Researcher: The target is small ribosomal subunit protein bS6 from Desulfuromonas: MRTYETIYIVHPEIVGDGYQAIVEKFKGILEGLKANVLKVDEWGTRKLAYPVKKQGRGTYVLMAYEAAADVIAELERRMRINENVIKFQTVLLENGYQETVPAAGETEGAEDVEEEVEDNE

The starting binder is a nanobody: QVQLVESGGGSVQAGGSLRLSCAASGSISRFNVVGWFRQAPGKEREGVAALMIVFGPPYYADSVKGRFTVSLDNAKNTVYLQMNSLKPEDTALYYCAARKSLGRGFFQSSSYAYWGQGTQVTVSA

How does it sit?

Modeller: Every structure and outcome here is a model's prediction, plausible but untested by experiment. Numbering is sequential along each chain, not an antibody scheme. In the binder's CDR2, Phe55 lies against target Ile7, Ile9, Tyr60, Lys87 and Gln89. In CDR3, Leu102 meets target Ile7 and Val91, Arg104 forms a salt bridge with target Asp41, and the backbone from Gly105 to Phe107 hydrogen-bonds to target Glu106.

Researcher: The opening round combines G56Y, S101Y and S111H. Gly56's backbone hydrogen-bonds to target Tyr60, Ser101 bonds to target Glu5, and Ser111 grazes target Gln98 and Thr100. What happens?

Modeller: Predicted affinity falls sharply, so the starting design remains the incumbent, the best so far. Tyr56 lies against target Trp43, Arg46 and Tyr60, Tyr101 against Glu5 and Leu93, and His111 against Gln98 and Thr100. Position 101 loses its hydrogen bond, which may matter, but no single change can be blamed.

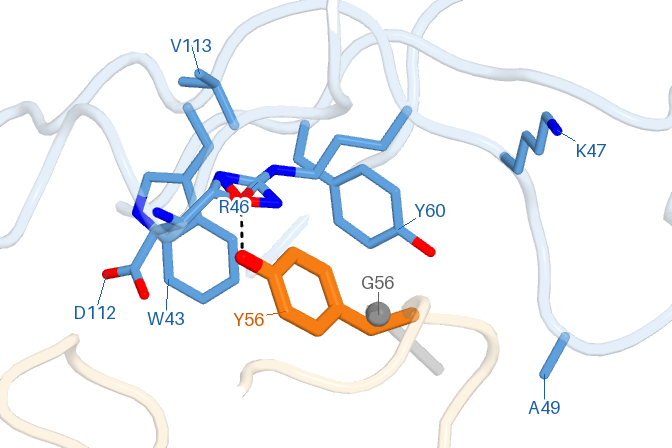
G56Y, with the old side chain gray, the new one orange, and target residues including Trp43, Arg46 and Tyr60 blue. Here and below, any dashes link polar atoms that lie close in one sampled model; a bond that most other predictions lack is treated as absent in the text.

Researcher: What about G56L alone, replacing that glycine next to target Tyr60?

Modeller: The modelled interface improves, and G56L is carried forward. Leu56 gives up the backbone bond but rests on target Trp43 and Tyr60. Binder Phe55 gains a backbone bond to target Ala49, while binder Met52 leaves Trp43. Leucine probably covers aromatic surface that glycine cannot.

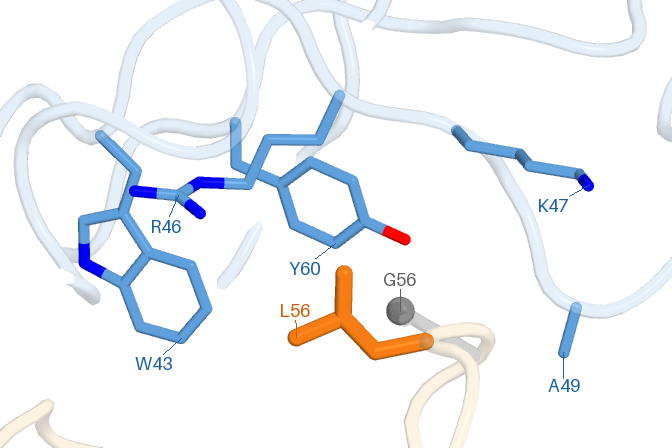
G56L beside target Trp43, Arg46 and Tyr60.

Researcher: Next come P57A, G105T and S110T. Pro57 rests on target Leu48, Gly105 bonds through its backbone to target Glu106, and Ser110 brushes target Gln98.

Modeller: Predicted affinity is lower, and the incumbent stays. The binder shifts, and all three new residues make only glancing contact. Losing the Glu106 bond is a plausible cause, though CDR2 also loses contacts with target Trp43, Ala49 and Tyr50.

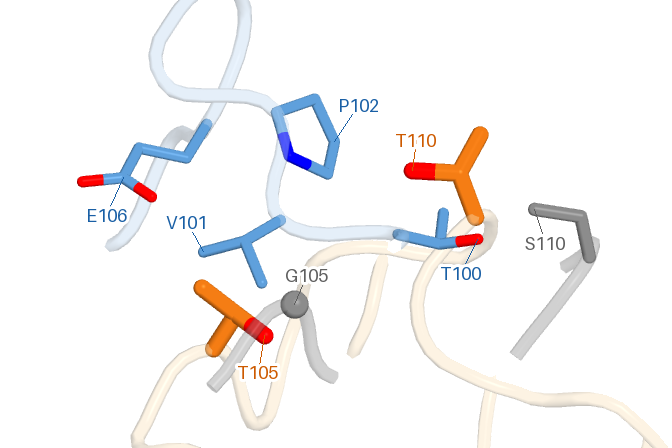
G105T and S110T near target Thr100, Val101 and Glu106.

Researcher: And N32S, S101K and S109P? Asn32 skims target Gln89 and Val91, Ser101 hydrogen-bonds to target Glu5, and Ser109 has no lasting contact.

Modeller: Predicted affinity rises, and all three join the incumbent. Lys101 forms a salt bridge with target Glu5, bonds to the Gln98 backbone and lies against Thr100. Binder Gly103 gains a backbone bond to Glu5 too. Ser32 and Pro109 touch little or nothing, so the charge pairing is the likeliest explanation, although it is not isolated.

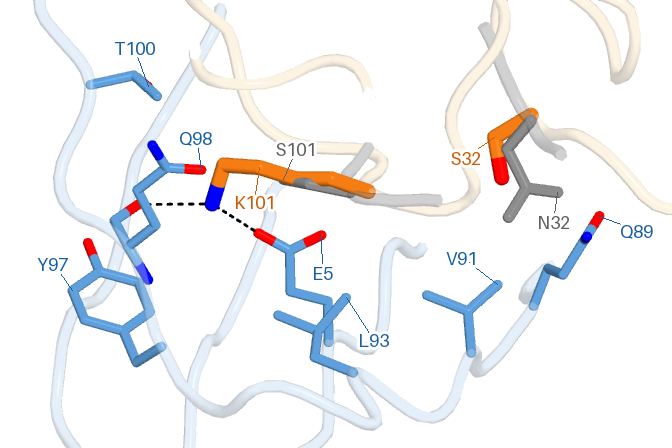
S101K and N32S with target Glu5, Val91, Gln98 and Thr100.

Researcher: How do L102V, G103E and G105L fare? Leu102 contacts target Glu5, Ile7 and Val91. The backbones of Leu102 and Gly103 bond to Glu5, and that of Gly105 to Glu106.

Modeller: The modelled interface deteriorates badly, and none is kept. In a shifted pose, Val102 trades target Ile7 and Val91 for Trp43 and Leu62, Glu103 bonds to Thr100, and Leu105 meets Thr100 and Glu111. Binder Lys101 loses its salt bridge. An added acid may suit this acidic neighbourhood poorly, but any of the changes could contribute.

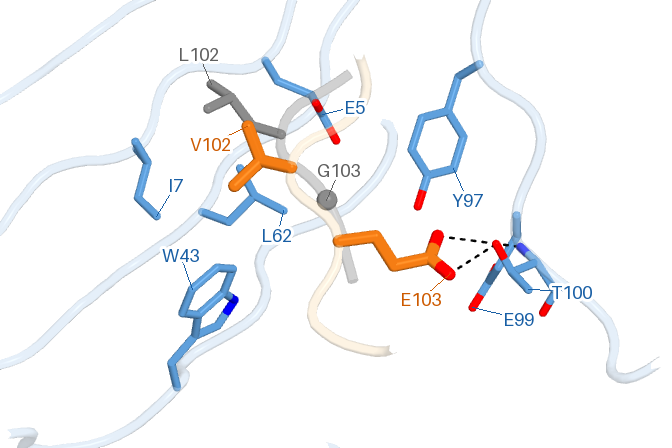
L102V and G103E among target Glu5, Trp43, Leu62 and Thr100.

Researcher: Gln108 lies against target Thr100 and bonds to the Val101 backbone. What does Q108R do?

Modeller: It brings a large drop in predicted affinity and is discarded. Arg108 lies on target Pro102 instead, the binder moves, and its Lys101 and Gly103 lose their bonds to target Glu5. Arginine may be too long to fit with CDR3 in place.

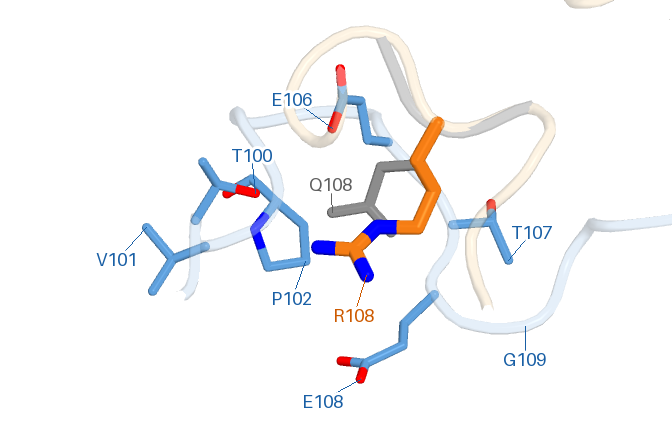
Q108R near target Thr100, Val101 and Pro102, with the old binder laid onto the new pose.

Researcher: Take G103L by itself, where the glycine's backbone bonds to target Glu5.

Modeller: Predicted affinity falls, so glycine stays. Leu103 reaches target Lys39, Tyr97 and Thr100, but the backbone bond goes, along with binder Lys101's links to target Glu5 and Gln98. The added bulk seems to disrupt more useful polar contacts.

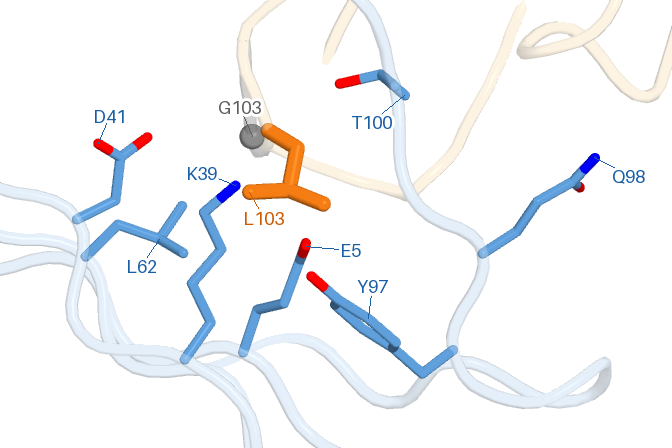
G103L with target Glu5, Lys39, Tyr97 and Thr100.

Researcher: Now P57R, L102F and S111N. Pro57 lies along target Lys47, Leu48 and Ala49, Leu102 sits on Glu5, Ile7 and Val91, and Ser111 just reaches Gln98 and Thr100.

Modeller: Predicted affinity is much lower, leaving the incumbent in place. Phe102 adds contact with target Leu62 and Gln89, and Asn111 bonds to the Val101 backbone. Arg57 bonds to the target's Lys47 backbone but sits near Arg46, a like charge. The pose shifts and CDR2 loses contacts. Repulsion or the larger ring could be responsible.

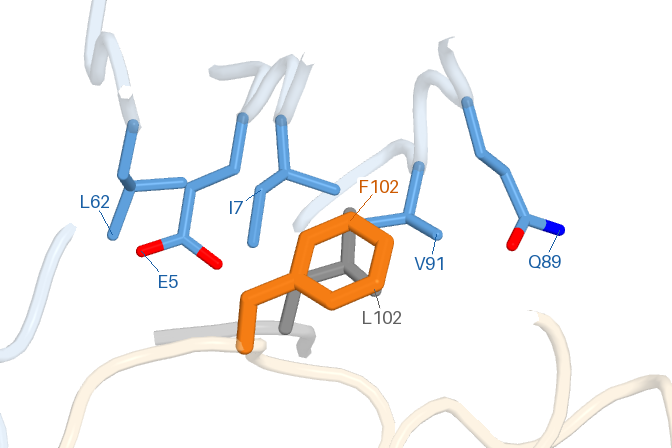
L102F among target Glu5, Ile7, Leu62, Gln89 and Val91.

Researcher: Leu56 now touches target Trp43, Arg46 and Tyr60. What follows from L56G?

Modeller: The modelled interface deteriorates, and leucine is retained. Gly56 recovers its backbone bond to target Tyr60, but the side-chain packing vanishes and binder Phe55 loses its bond to target Ala49. This agrees with the earlier comparison and suggests that leucine is worth more than glycine's bond.

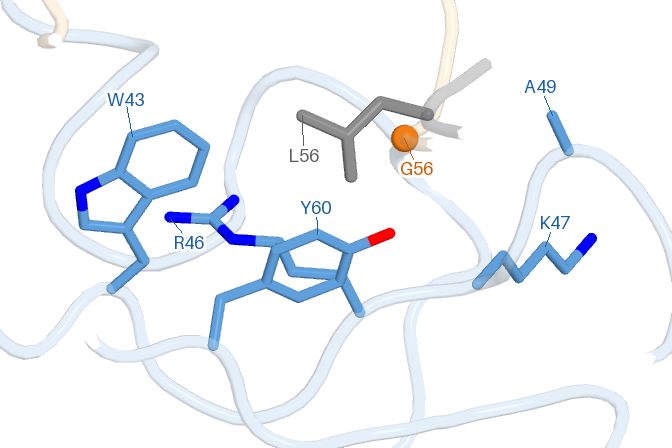
L56G beside target Trp43, Ala49 and Tyr60.

Researcher: What about Q108S, replacing the glutamine that meets target Thr100 and Val101?

Modeller: Predicted affinity is essentially unchanged, and the incumbent keeps glutamine. Ser108 only brushes target Thr100, so the Val101 bond appears dispensable. That fits the idea that arginine's problem is bulk or charge.

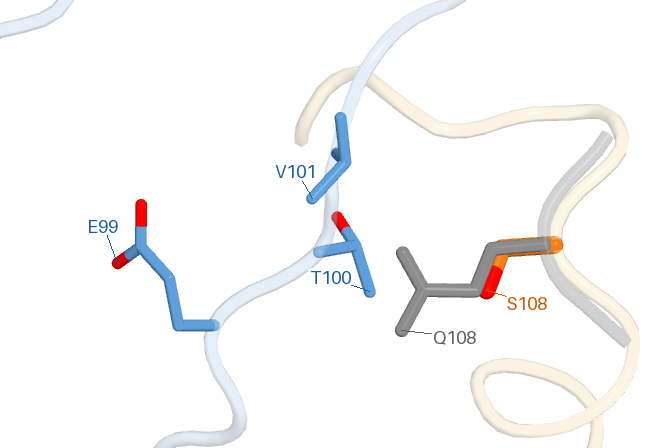
Q108S near target Thr100 and Val101.

Researcher: Consider P57T, Y59F and G105A. Pro57 contacts target Lys47 through Ala49, Tyr59 rests on target Gly105 and Glu106, and the binder's own Gly105 bonds to Glu106.

Modeller: Together they lower predicted affinity and are set aside. The pose shifts, with Thr57 hydrogen-bonding to target Tyr60, Phe59 lying on Arg46, and Ala105 finding no stable partner. Both 59 and 105 let go of target Glu106, which may outweigh the new bond.

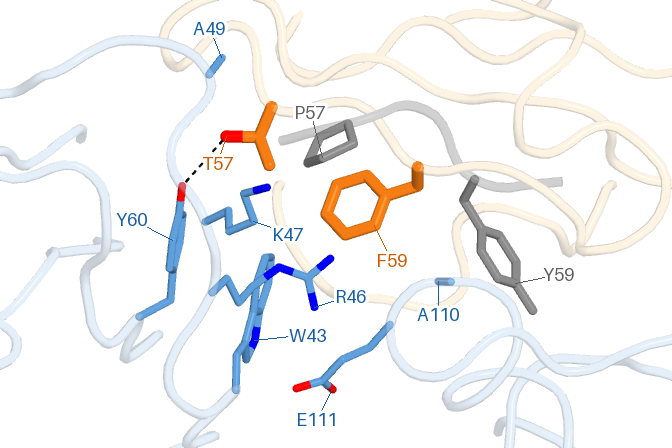
Y59F and P57T near target Arg46, Lys47 and Tyr60.

Researcher: And G105N alone, at the binder glycine whose backbone bonds to target Glu106?

Modeller: Predicted affinity falls steeply, so glycine remains. Asn105 merely grazes target Glu115 in a displaced pose. Binder Tyr59 leaves target Glu106, and binder Lys101 loses its salt bridge. The loop may need glycine's small size or its freedom to adopt unusual backbone angles.

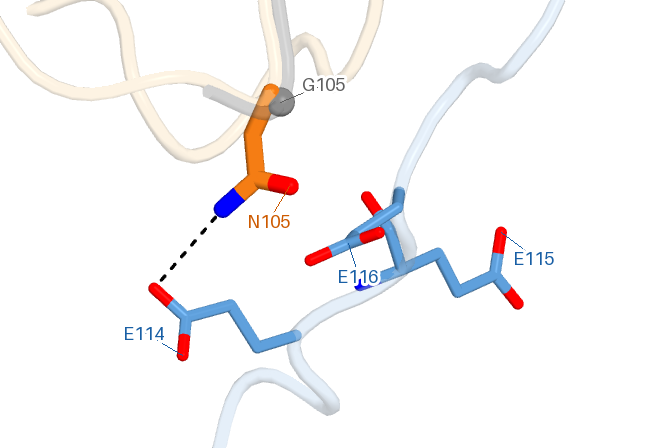
G105N near target Glu114, Glu115 and Glu116, with the old binder laid onto the new pose.

Researcher: Leu102 bonds through its backbone to target Glu5 and nestles against Ile7 and Val91. How does L102N compare?

Modeller: The modelled interface deteriorates severely, and the change is dropped. The model cannot place this variant with confidence, so no new contacts can be trusted. Asparagine is close to leucine in size but polar, and probably a poor match for that hydrophobic patch.

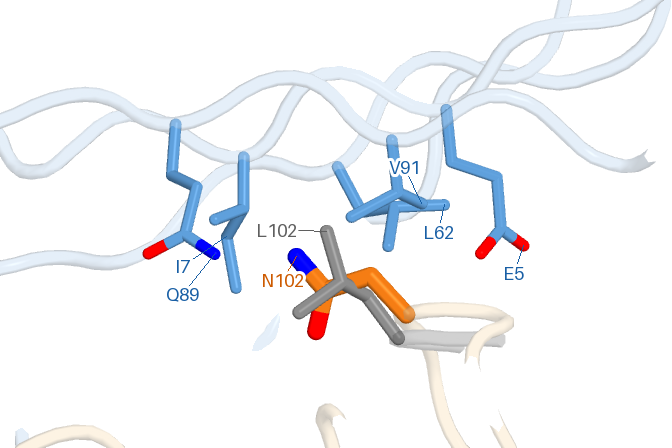
L102N laid onto the earlier design's pose, with target Glu5, Ile7 and Val91.

Researcher: Phe107 also makes a backbone bond, to target Glu106. What comes of F107N?

Modeller: Predicted affinity is far lower, and phenylalanine stays. Asn107 holds no consistent contact, the binder shifts, and its Lys101 and Gly103 lose their bonds to target Glu5. A backbone bond alone does not explain why the side chain matters. The ring may support the loop's shape.

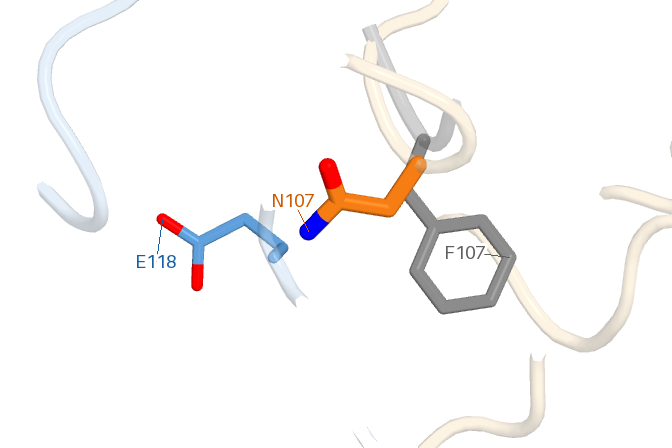
F107N and target Glu118, with the old binder laid onto the new pose.

Researcher: What does L56W do to the leucine's place against target Trp43, Arg46 and Tyr60?

Modeller: A large fall in predicted affinity leaves the incumbent standing. Trp56 keeps target Tyr60 but turns toward Ile7 and Ile9, which binder Phe55 covers in the incumbent. Binder Lys101's salt bridge is lost as well. The site seems to suit a medium side chain better than a large ring, consistent with the earlier round containing Tyr56.

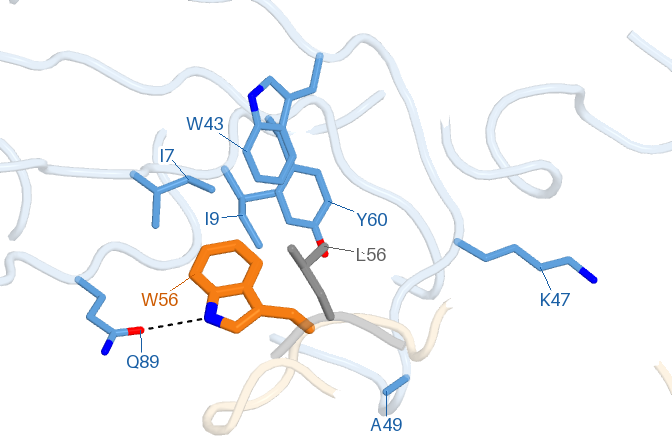
L56W among target Ile7, Ile9, Trp43 and Tyr60.

Researcher: Then P57D, at the proline lying along target Lys47, Leu48 and Ala49?

Modeller: Predicted affinity is higher, and Asp57 enters the incumbent. It hydrogen-bonds to target Tyr60 and lies against it. CDR2 rearranges, with Leu56 moving from target Trp43 to Tyr50 and Met52 returning to Trp43. Thr57 also bonded to Tyr60, but its accompanying changes obscure the comparison. Aspartate may additionally suit the positive charge of target Arg46 and Lys47, though no salt bridge appears.

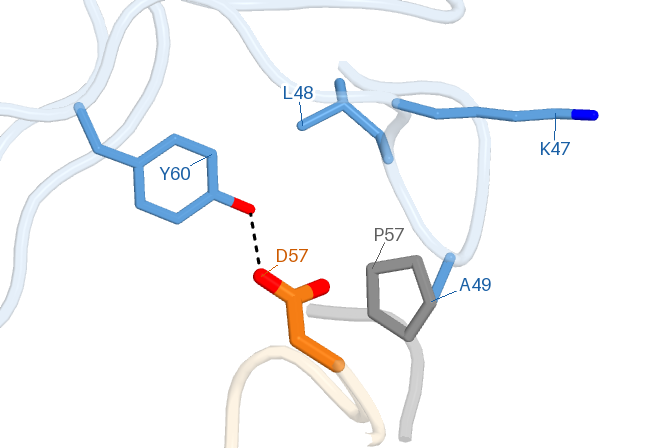
P57D with target Lys47, Leu48, Ala49 and Tyr60.

Researcher: On that design, binder Gly105 still bonds to target Glu106. What about G105H?

Modeller: The modelled interface deteriorates greatly, and the change is not kept. His105 scarcely reaches target Glu111, the pose shifts, and binder Val54 and Leu56 lose target Tyr50. As with asparagine, a side chain here appears to unseat the loop.

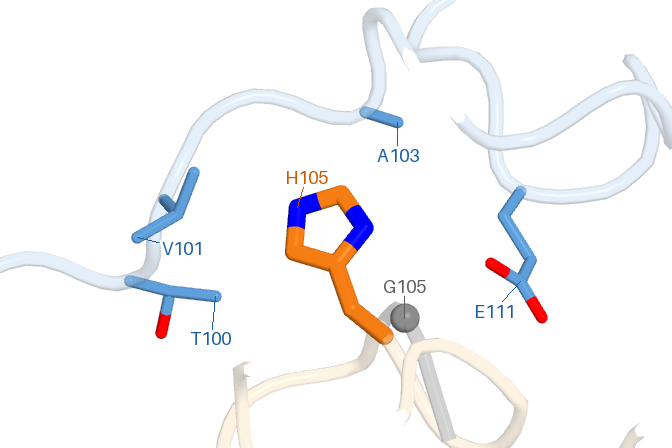
G105H near target Thr100, Val101 and Glu111, with the old binder laid onto the new pose.

Researcher: Which design comes out best overall?

Modeller: The one carrying N32S, G56L, P57D, S101K and S109P, with a confidently modelled interface and far higher predicted affinity than the start: QVQLVESGGGSVQAGGSLRLSCAASGSISRFSVVGWFRQAPGKEREGVAALMIVFLDPYYADSVKGRFTVSLDNAKNTVYLQMNSLKPEDTALYYCAARKKLGRGFFQPSSYAYWGQGTQVTVSA

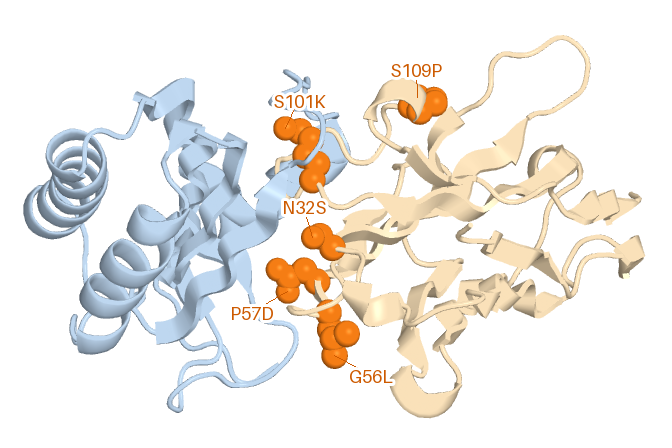
The whole final complex, target pale blue and binder pale orange, with side chains that differ from the start as orange spheres.

Researcher: So what does this target want from a binder?

Modeller: The predictions favor hydrophobic contacts surrounded by well-placed polar ones. In CDR2, that means Phe55 over target Ile7 and Ile9, a medium hydrophobic side chain at 56, and aspartate at 57 bonding to target Tyr60. In CDR3, they favor leucine at 102 against target Ile7 and Val91, and probably lysine at 101 for target Glu5. Binder Arg104 pairs with target Asp41, although neither it nor Phe55 is varied here.

They also favor keeping glycine at binder positions 103 and 105, whose backbones bond to target Glu5 and Glu106, and phenylalanine at 107. Position 108 accepts glutamine or serine. The choices to avoid are tryptophan at 56, a polar residue like asparagine at 102 or 107, arginine at 108, and bulk at either CDR3 glycine. New contacts seldom compensate in these models when CDR3 loses its hold on Glu5 or Glu106.